# Side-chain choices in a minibinder against RGS13

A tryptophan on a helix near the amino terminus marks one edge of the site on Regulator of G-protein signaling 13 (RGS13), the target of this 79-residue, two-helix minibinder. All structures and verdicts on binding here are computed predictions, untested by experiment.

Target sequence: MSRHICWICKLCRDESKRLPSNLTLDEVLKWAQSLESLMATKYGPIVYTAYLKLEHSDENIKFWMACETYKKIASRRGRISRAKKLYNIYIQPQSPREINIDSTTREAIIKSIREPTQTCFEEAQKIVYMHMEMDSYPRFLKSEMYQQLLKTVQSQSS

Starting binder: MSKEEIMKLEYEFEIRRYGKGIKVLERILEELDREYKEAGGKSKELLEAIEMVEYLLFTHYKLRDWYKRQLREVRKVLA

Modelled complex:
């Protein structure tokens, strides 16, 4: 058992405790404007990810977020290591968190994986973002989770 | 001290705090990647830990960037 698992769980709990006391009506309304607006807010990515985890369908947002951090890697060795990890978790058929992408996009990633660029996952990242915009993001806005949060912040803004 | 000056200090503190967290999380992710490979890429517990750290890294980057944007706006008011 990795020694880091207990510490990681504590970090996740501590961050979630900050959320309810600082959430404003203005921010919650911005989440409904677009997925882009939601992802740009302070707490939107956190709440949206929690919703997707409850539905057991969070592979798209996890991959999307991992691609954002992948793009920040400057070292060649770091990129090679992380790209192989992303491939094995999200891209490889029957991988633990396989995303839904076409064979052309998958093959392009396979061809680049030995010397990956900072942009090698960009097309796959766009595809999963589009899937979220068309499916899970509209469902989030209709969900009990979003509607309860909206009602809560509305009653607090008297 | 003015409200804007207090906000400036708070934003500077948060930017530094998230920056330190990012460095720690990046080191932990490298260690977890190594452990996951050594376990044959089949450990469910290590995969979940990697995913938690990737999530924390993403949120730390987003929050630090958010505070950096607020800091720029407050500096315009104080200038």

Each round makes substitutions in the parent sequence, meaning the best binder so far, and is judged against it.

Round 1. Val53 to Ala changes a residue on the binder's second helix that rests against target Ile8. The substitution is expected to help, and it enters the parent sequence. Alanine only grazes Ile8, but binder Ala49 now meets target Ile5, Leu56 meets target Ile8, and Glu31 settles against target His4. A smaller side chain probably lets the helices sit closer.

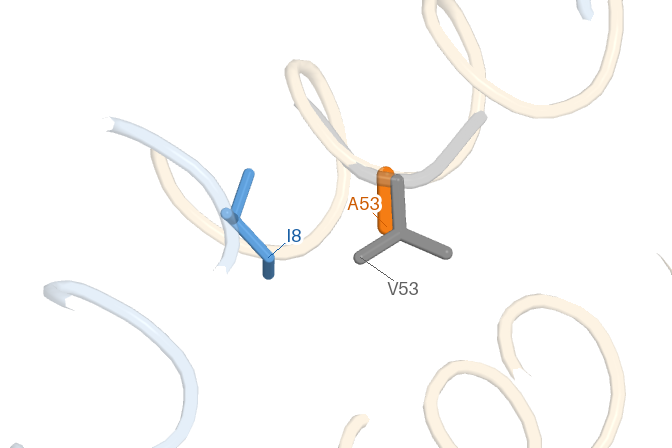
Val53 to Ala beside target Ile8, with the old side chain in gray, the new in orange and the target in blue. Each close-up shows one of several predicted models, with close polar atoms joined by dashes; only those that persist from model to model count as bonds in the text.

Round 2. Tyr67 to Trp replaces a second-helix ring that lies against target Lys42 and hydrogen-bonds to it. This is expected to make little difference, so tyrosine stays. Tryptophan finds no lasting contact, and binder Arg17 loses its salt bridge to target Glu15, suggesting that these interactions are dispensable.

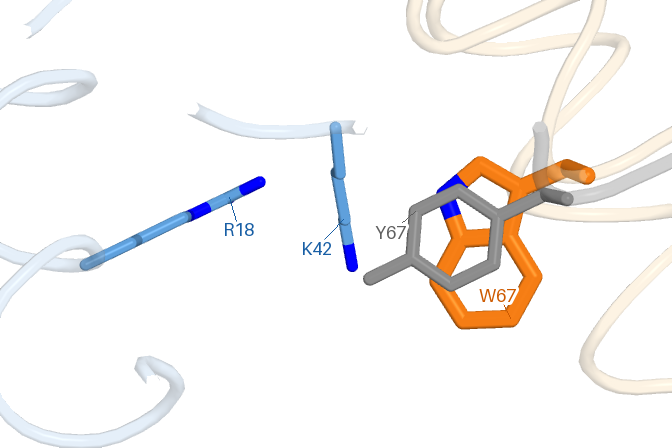
Tyr67 to Trp, with target Arg18 and Lys42.

Round 3. Glu14 to Asp shortens a first-helix acid that pairs with target Arg18. Predicted binding holds level, and the parent sequence is kept. Aspartate apparently cannot reach the arginine, but exposed salt bridges often contribute little because water competes for both charges.

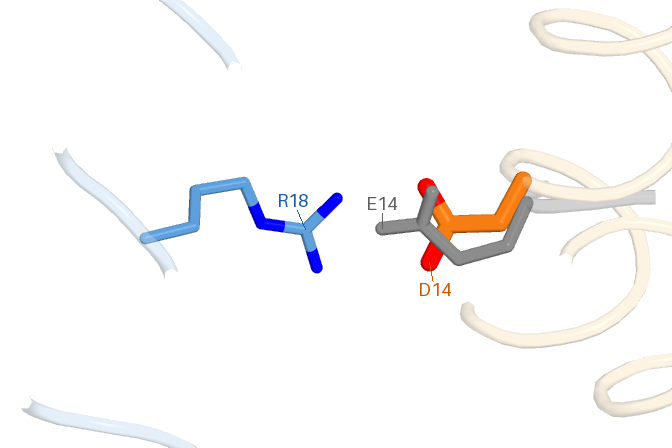
Glu14 to Asp, with target Arg18.

Round 4. Arg17 to Lys alters a first-helix residue that bridges to target Glu15 while sitting near the like charge of target Arg18. It is expected neither to help nor to hurt, and is set aside. Lysine remains near Arg18 and loses the bridge, while binder Glu14 and Tyr18 let go of target Arg18 and Glu15, respectively. This polar network seems to carry little weight.

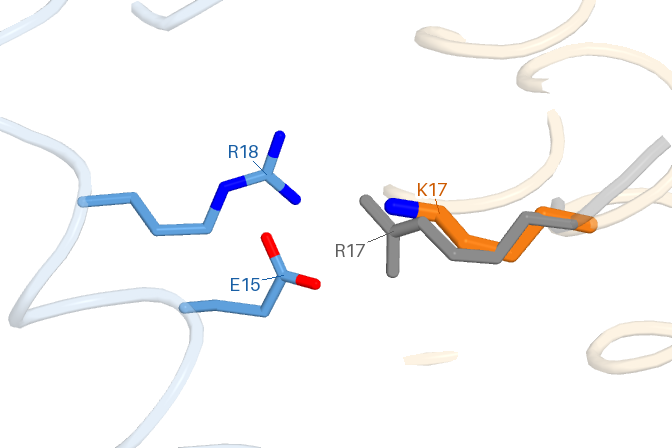
Arg17 to Lys, with target Glu15 and Arg18.

Round 5. Glu31 to Thr, on the first helix, replaces a side chain that leans on target His4 and hydrogen-bonds to it. No real change is expected, and glutamate remains. Threonine hardly reaches the histidine, so that hydrogen bond is probably minor.

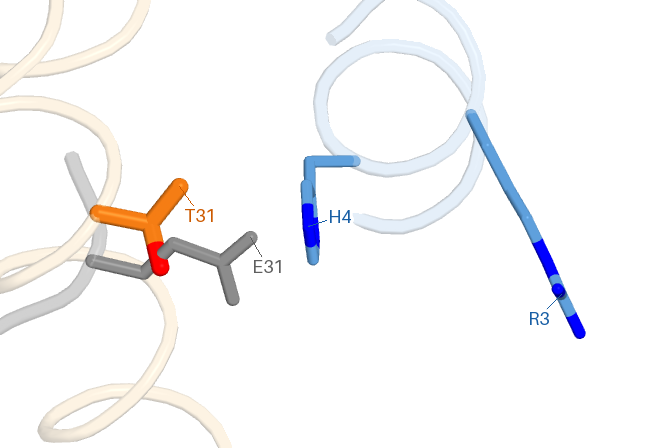
Glu31 to Thr, with target Arg3 and His4.

Round 6. Trp66 to Tyr exchanges aromatic rings where the second helix covers target Lys42. The prediction is about the same, leaving the parent sequence as it is. Tyrosine still covers the lysine, though binder Tyr67 no longer packs there, nor binder Tyr18 against target Glu15. Either ring appears adequate for the lysine's hydrocarbon stem.

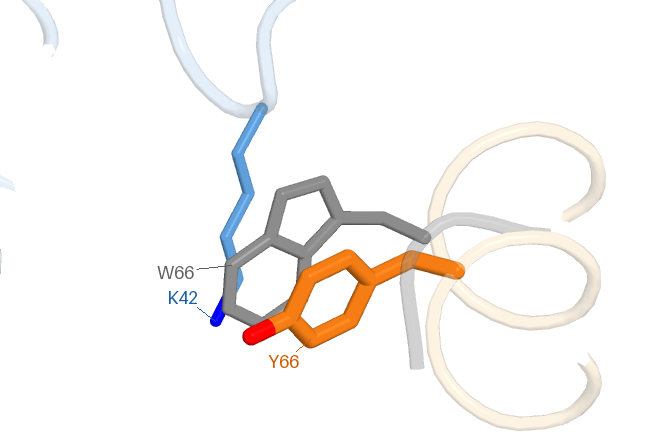
Trp66 to Tyr, with target Lys42.

Round 7. Lys62 to Tyr changes a residue on the binder's second helix that hydrogen-bonds to the backbone of target Met39. This is expected to hurt badly, and lysine is retained. Tyrosine bonds to the backbone of target Met39, Ala40 and Thr41 and presses against Met39, Thr41, Lys42 and Pro45, while binder Tyr55 loses target Ile46. The richer contacts do not explain the result, although the long ring may crowd the target's loop.

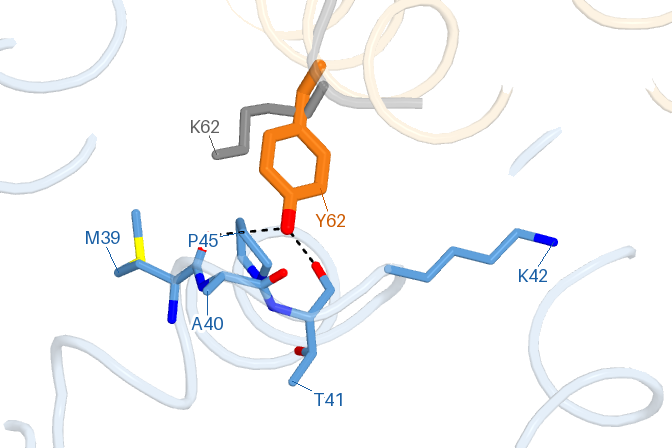
Binder Lys62 to Tyr, with target Met39, Ala40, Thr41, Lys42 and Pro45.

Round 8. Arg17 to Thr comes with Leu57 to Phe. The arginine pairs with target Glu15, and the second-helix leucine touches target Thr69. Together they are expected to hurt, and neither is kept. Phenylalanine still meets Thr69, but threonine has no stable partner, and binder Glu14 and Tyr18 also lose their contacts. Similar losses are tolerated in round 4, which casts suspicion on the bulkier ring without isolating it.

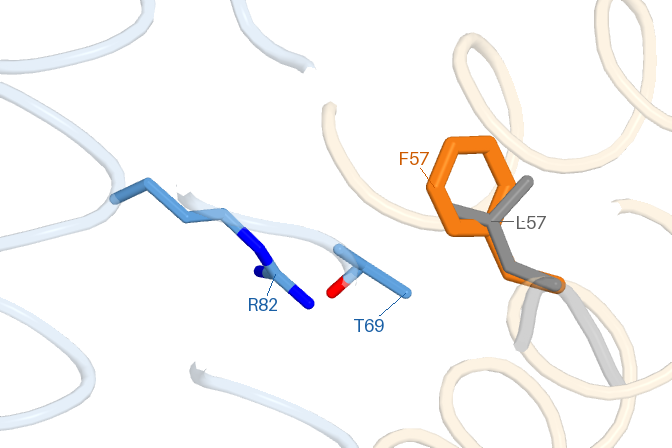
Leu57 to Phe, with target Thr69 and Arg82.

Round 9. Tyr61 to Asn swaps out a second-helix ring lying along target Lys72. The change is expected to hurt, so tyrosine stays. Asparagine scarcely brushes the lysine and is probably too short and polar to cover its stem.

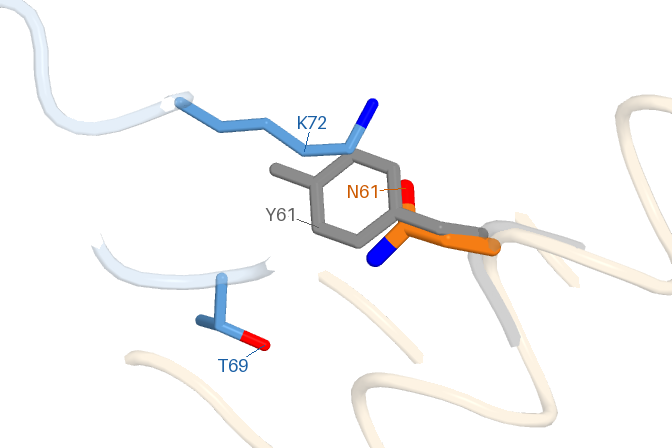
Tyr61 to Asn, with target Thr69 and Lys72.

Round 10. Phe58 to Tyr and Leu63 to Phe both fall on the second helix. Phe58 sits among target Pro45, Trp64, Met65 and Glu68, and Leu63 touches target Lys42. The pair is expected to help greatly, and both join the parent sequence. Tyr58 keeps those neighbours and adds target Thr69, while Phe63 spreads across target Lys42, Tyr43 and Ile46. Binder Tyr55 and Tyr67 give up their packing on Ile46 and Lys42, respectively. Broader aromatic coverage plausibly explains the gain, though neither substitution can be credited alone.

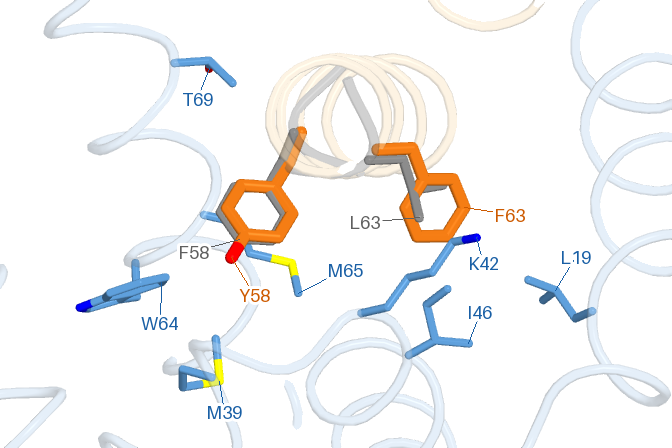
Phe58 to Tyr and Leu63 to Phe, with target residues including Lys42, Ile46, Trp64, Met65 and Thr69.

Round 11. His60 to Met replaces a second-helix residue touching target Leu11 and Glu15. It is expected to hurt and is dropped. Methionine retains only Leu11, although binder Glu35 picks up target Met1. Histidine's polar ring may better suit a spot between a hydrophobic side chain and an acid.

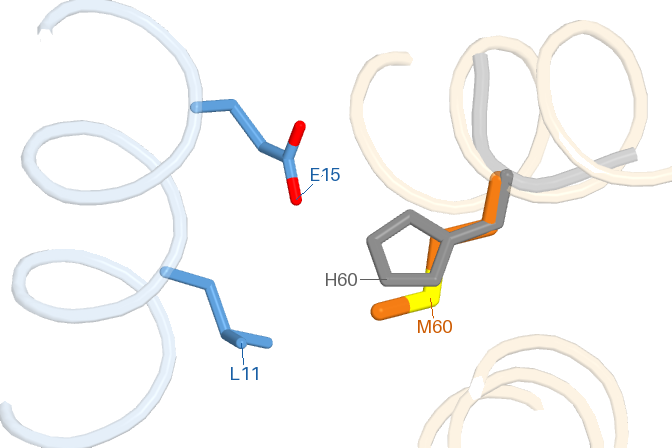
His60 to Met, with target Leu11 and Glu15.

Round 12. Leu56 to Met lengthens a second-helix side chain nestled against target Leu11 and Cys12. The expected effect is neutral, and leucine stays. Methionine holds these partners and extends to target Glu15, its flexible chain presumably fitting without adding much.

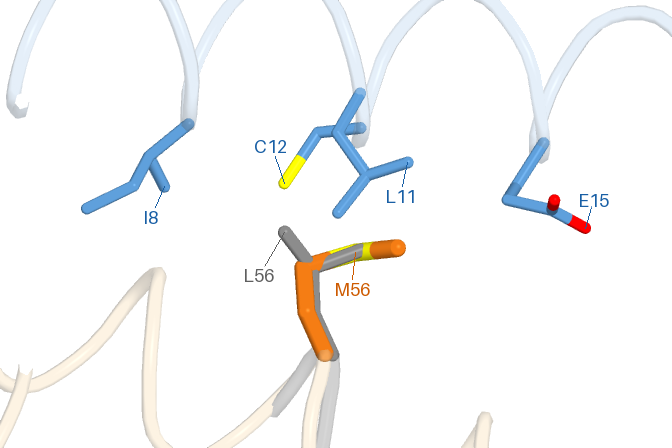
Leu56 to Met, with target Ile8, Leu11, Cys12 and Glu15.

Round 13. Tyr58 to Leu is paired with His60 to Val. The tyrosine occupies the patch around target Trp64 and Met65, and the histidine spans target Leu11 and Glu15. This combination is expected to hurt severely and is discarded. No reliable bound arrangement emerges, so new contacts cannot be described. Losing both rings may leave the interface underfilled, but their shares are unknown.

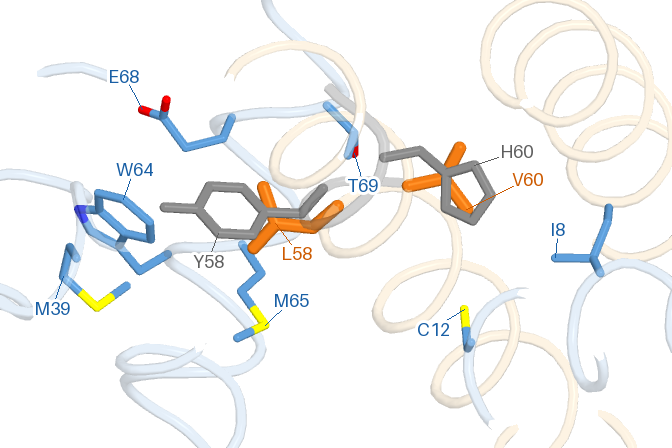
Tyr58 to Leu and His60 to Val, with target residues including Ile8, Cys12, Trp64 and Met65.

Round 14. Leu29 to Ile moves the branch point of a first-helix side chain resting on target Arg82. Predicted binding is essentially unmoved, and the parent sequence stands. Isoleucine only skims target Arg82 and Lys85, suggesting that close packing matters little here.

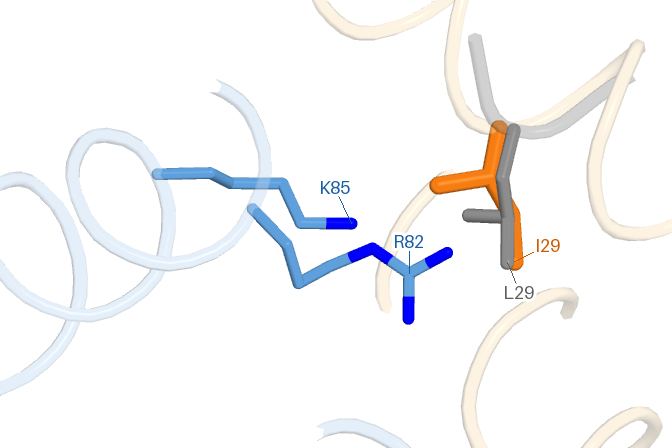
Leu29 to Ile, with target Arg82 and Lys85.

Round 15. Leu56 to Trp accompanies Tyr67 to Met. The leucine contacts target Leu11 and Cys12, and the tyrosine hydrogen-bonds to target Lys42. These substitutions are expected to hurt a great deal, and neither goes forward. Tryptophan touches target Leu11, Cys12 and Glu15, while methionine makes no persistent contact. Since round 2 tolerates losing the contact at position 67, excess bulk at 56 is the likelier cause, though it is not tested alone.

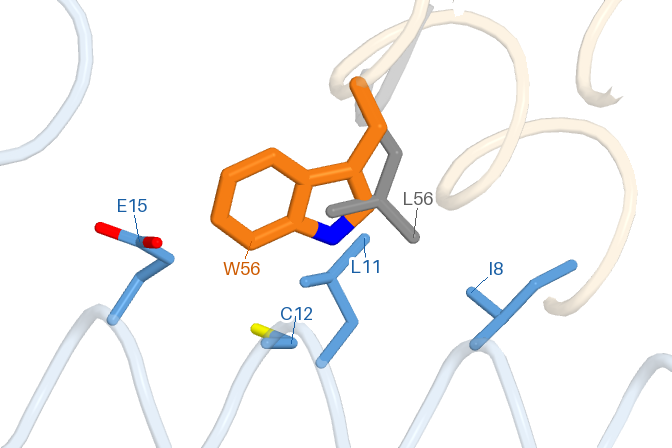
Leu56 to Trp, with target Ile8, Leu11, Cys12 and Glu15.

Round 16. Tyr18 to Val, on the binder's first helix, comes with Ile50 to Leu on its second. The tyrosine hydrogen-bonds to target Glu15, and the isoleucine lightly brushes target Lys85 and Ile89. The pair is expected to hurt and is left behind. Valine has no regular partner and leucine grazes only Lys85, although binder Glu54 gains target Ala66 and binder Tyr55 regains target Ile46. The same hydrogen bond disappears harmlessly in round 4, so the contacts offer no clear explanation.

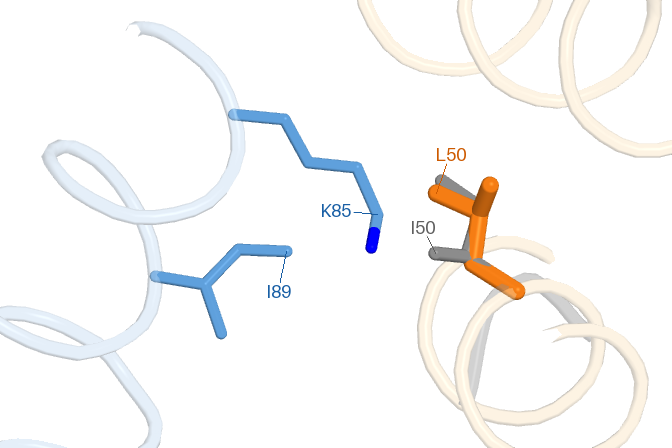
Ile50 to Leu, with target Lys85 and Ile89.

Round 17. Lys62 to His replaces the binder lysine, which now hydrogen-bonds to the backbone of target Met39 and Thr41. The substitution is expected to help and is adopted. Histidine bonds to the backbone of target Thr41 and Lys42 and takes over target Pro45 from binder Tyr58, while binder Asp65 gains a salt bridge to target Lys72. A compact ring may fit this loop where tyrosine's longer one does not, though the two are tried in different parent sequences.

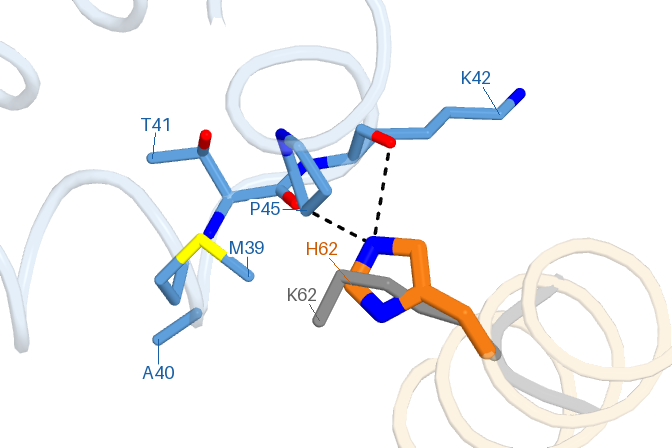
Binder Lys62 to His, with target Met39, Ala40, Thr41, Lys42 and Pro45.

The best design overall carries Val53 to Ala, Phe58 to Tyr, Lys62 to His and Leu63 to Phe. Its interface is modelled with confidence, and it is predicted to bind far better than the start.

Final binder: MSKEEIMKLEYEFEIRRYGKGIKVLERILEELDREYKEAGGKSKELLEAIEMAEYLLYTHYHFRDWYKRQLREVRKVLA

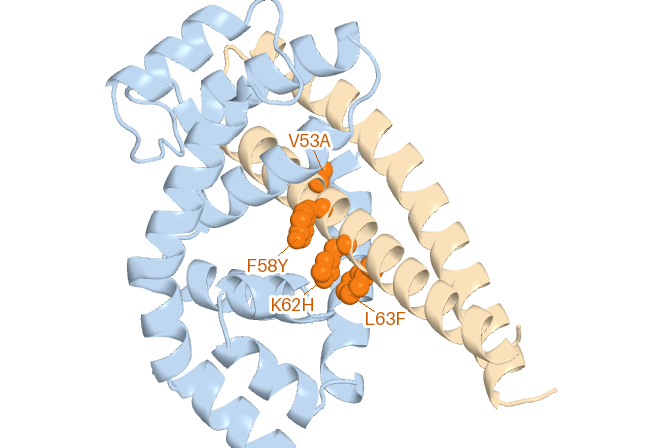
The whole final complex, with the target in pale blue, the binder in pale orange and side chains that differ from the start as orange spheres.

The predictions favor a binder whose second helix carries the interface. Facing the target's amino-terminal helix, they prefer a small residue at binder position 53, leucine or methionine at 56, and histidine at 60. They favor aromatic coverage elsewhere: tyrosine at 58 by target Trp64 and Met65 together with phenylalanine at 63 by target Tyr43 and Ile46, plus tyrosine at 61 along target Lys72. At binder position 62, histidine is the preferred partner for the target's loop backbone. Positions 14, 17, 29, 31, 66 and 67 tolerate the single substitutions tried.

The predictions disfavor tyrosine at 62, asparagine at 61 and methionine at 60. On the less certain evidence of paired substitutions, they also argue against large rings at 56 or 57, aliphatic replacements at 58 and 60 together, and valine at 18 with leucine at 50. Overall, they favor side chains sized to their sites over those that simply touch more of the target.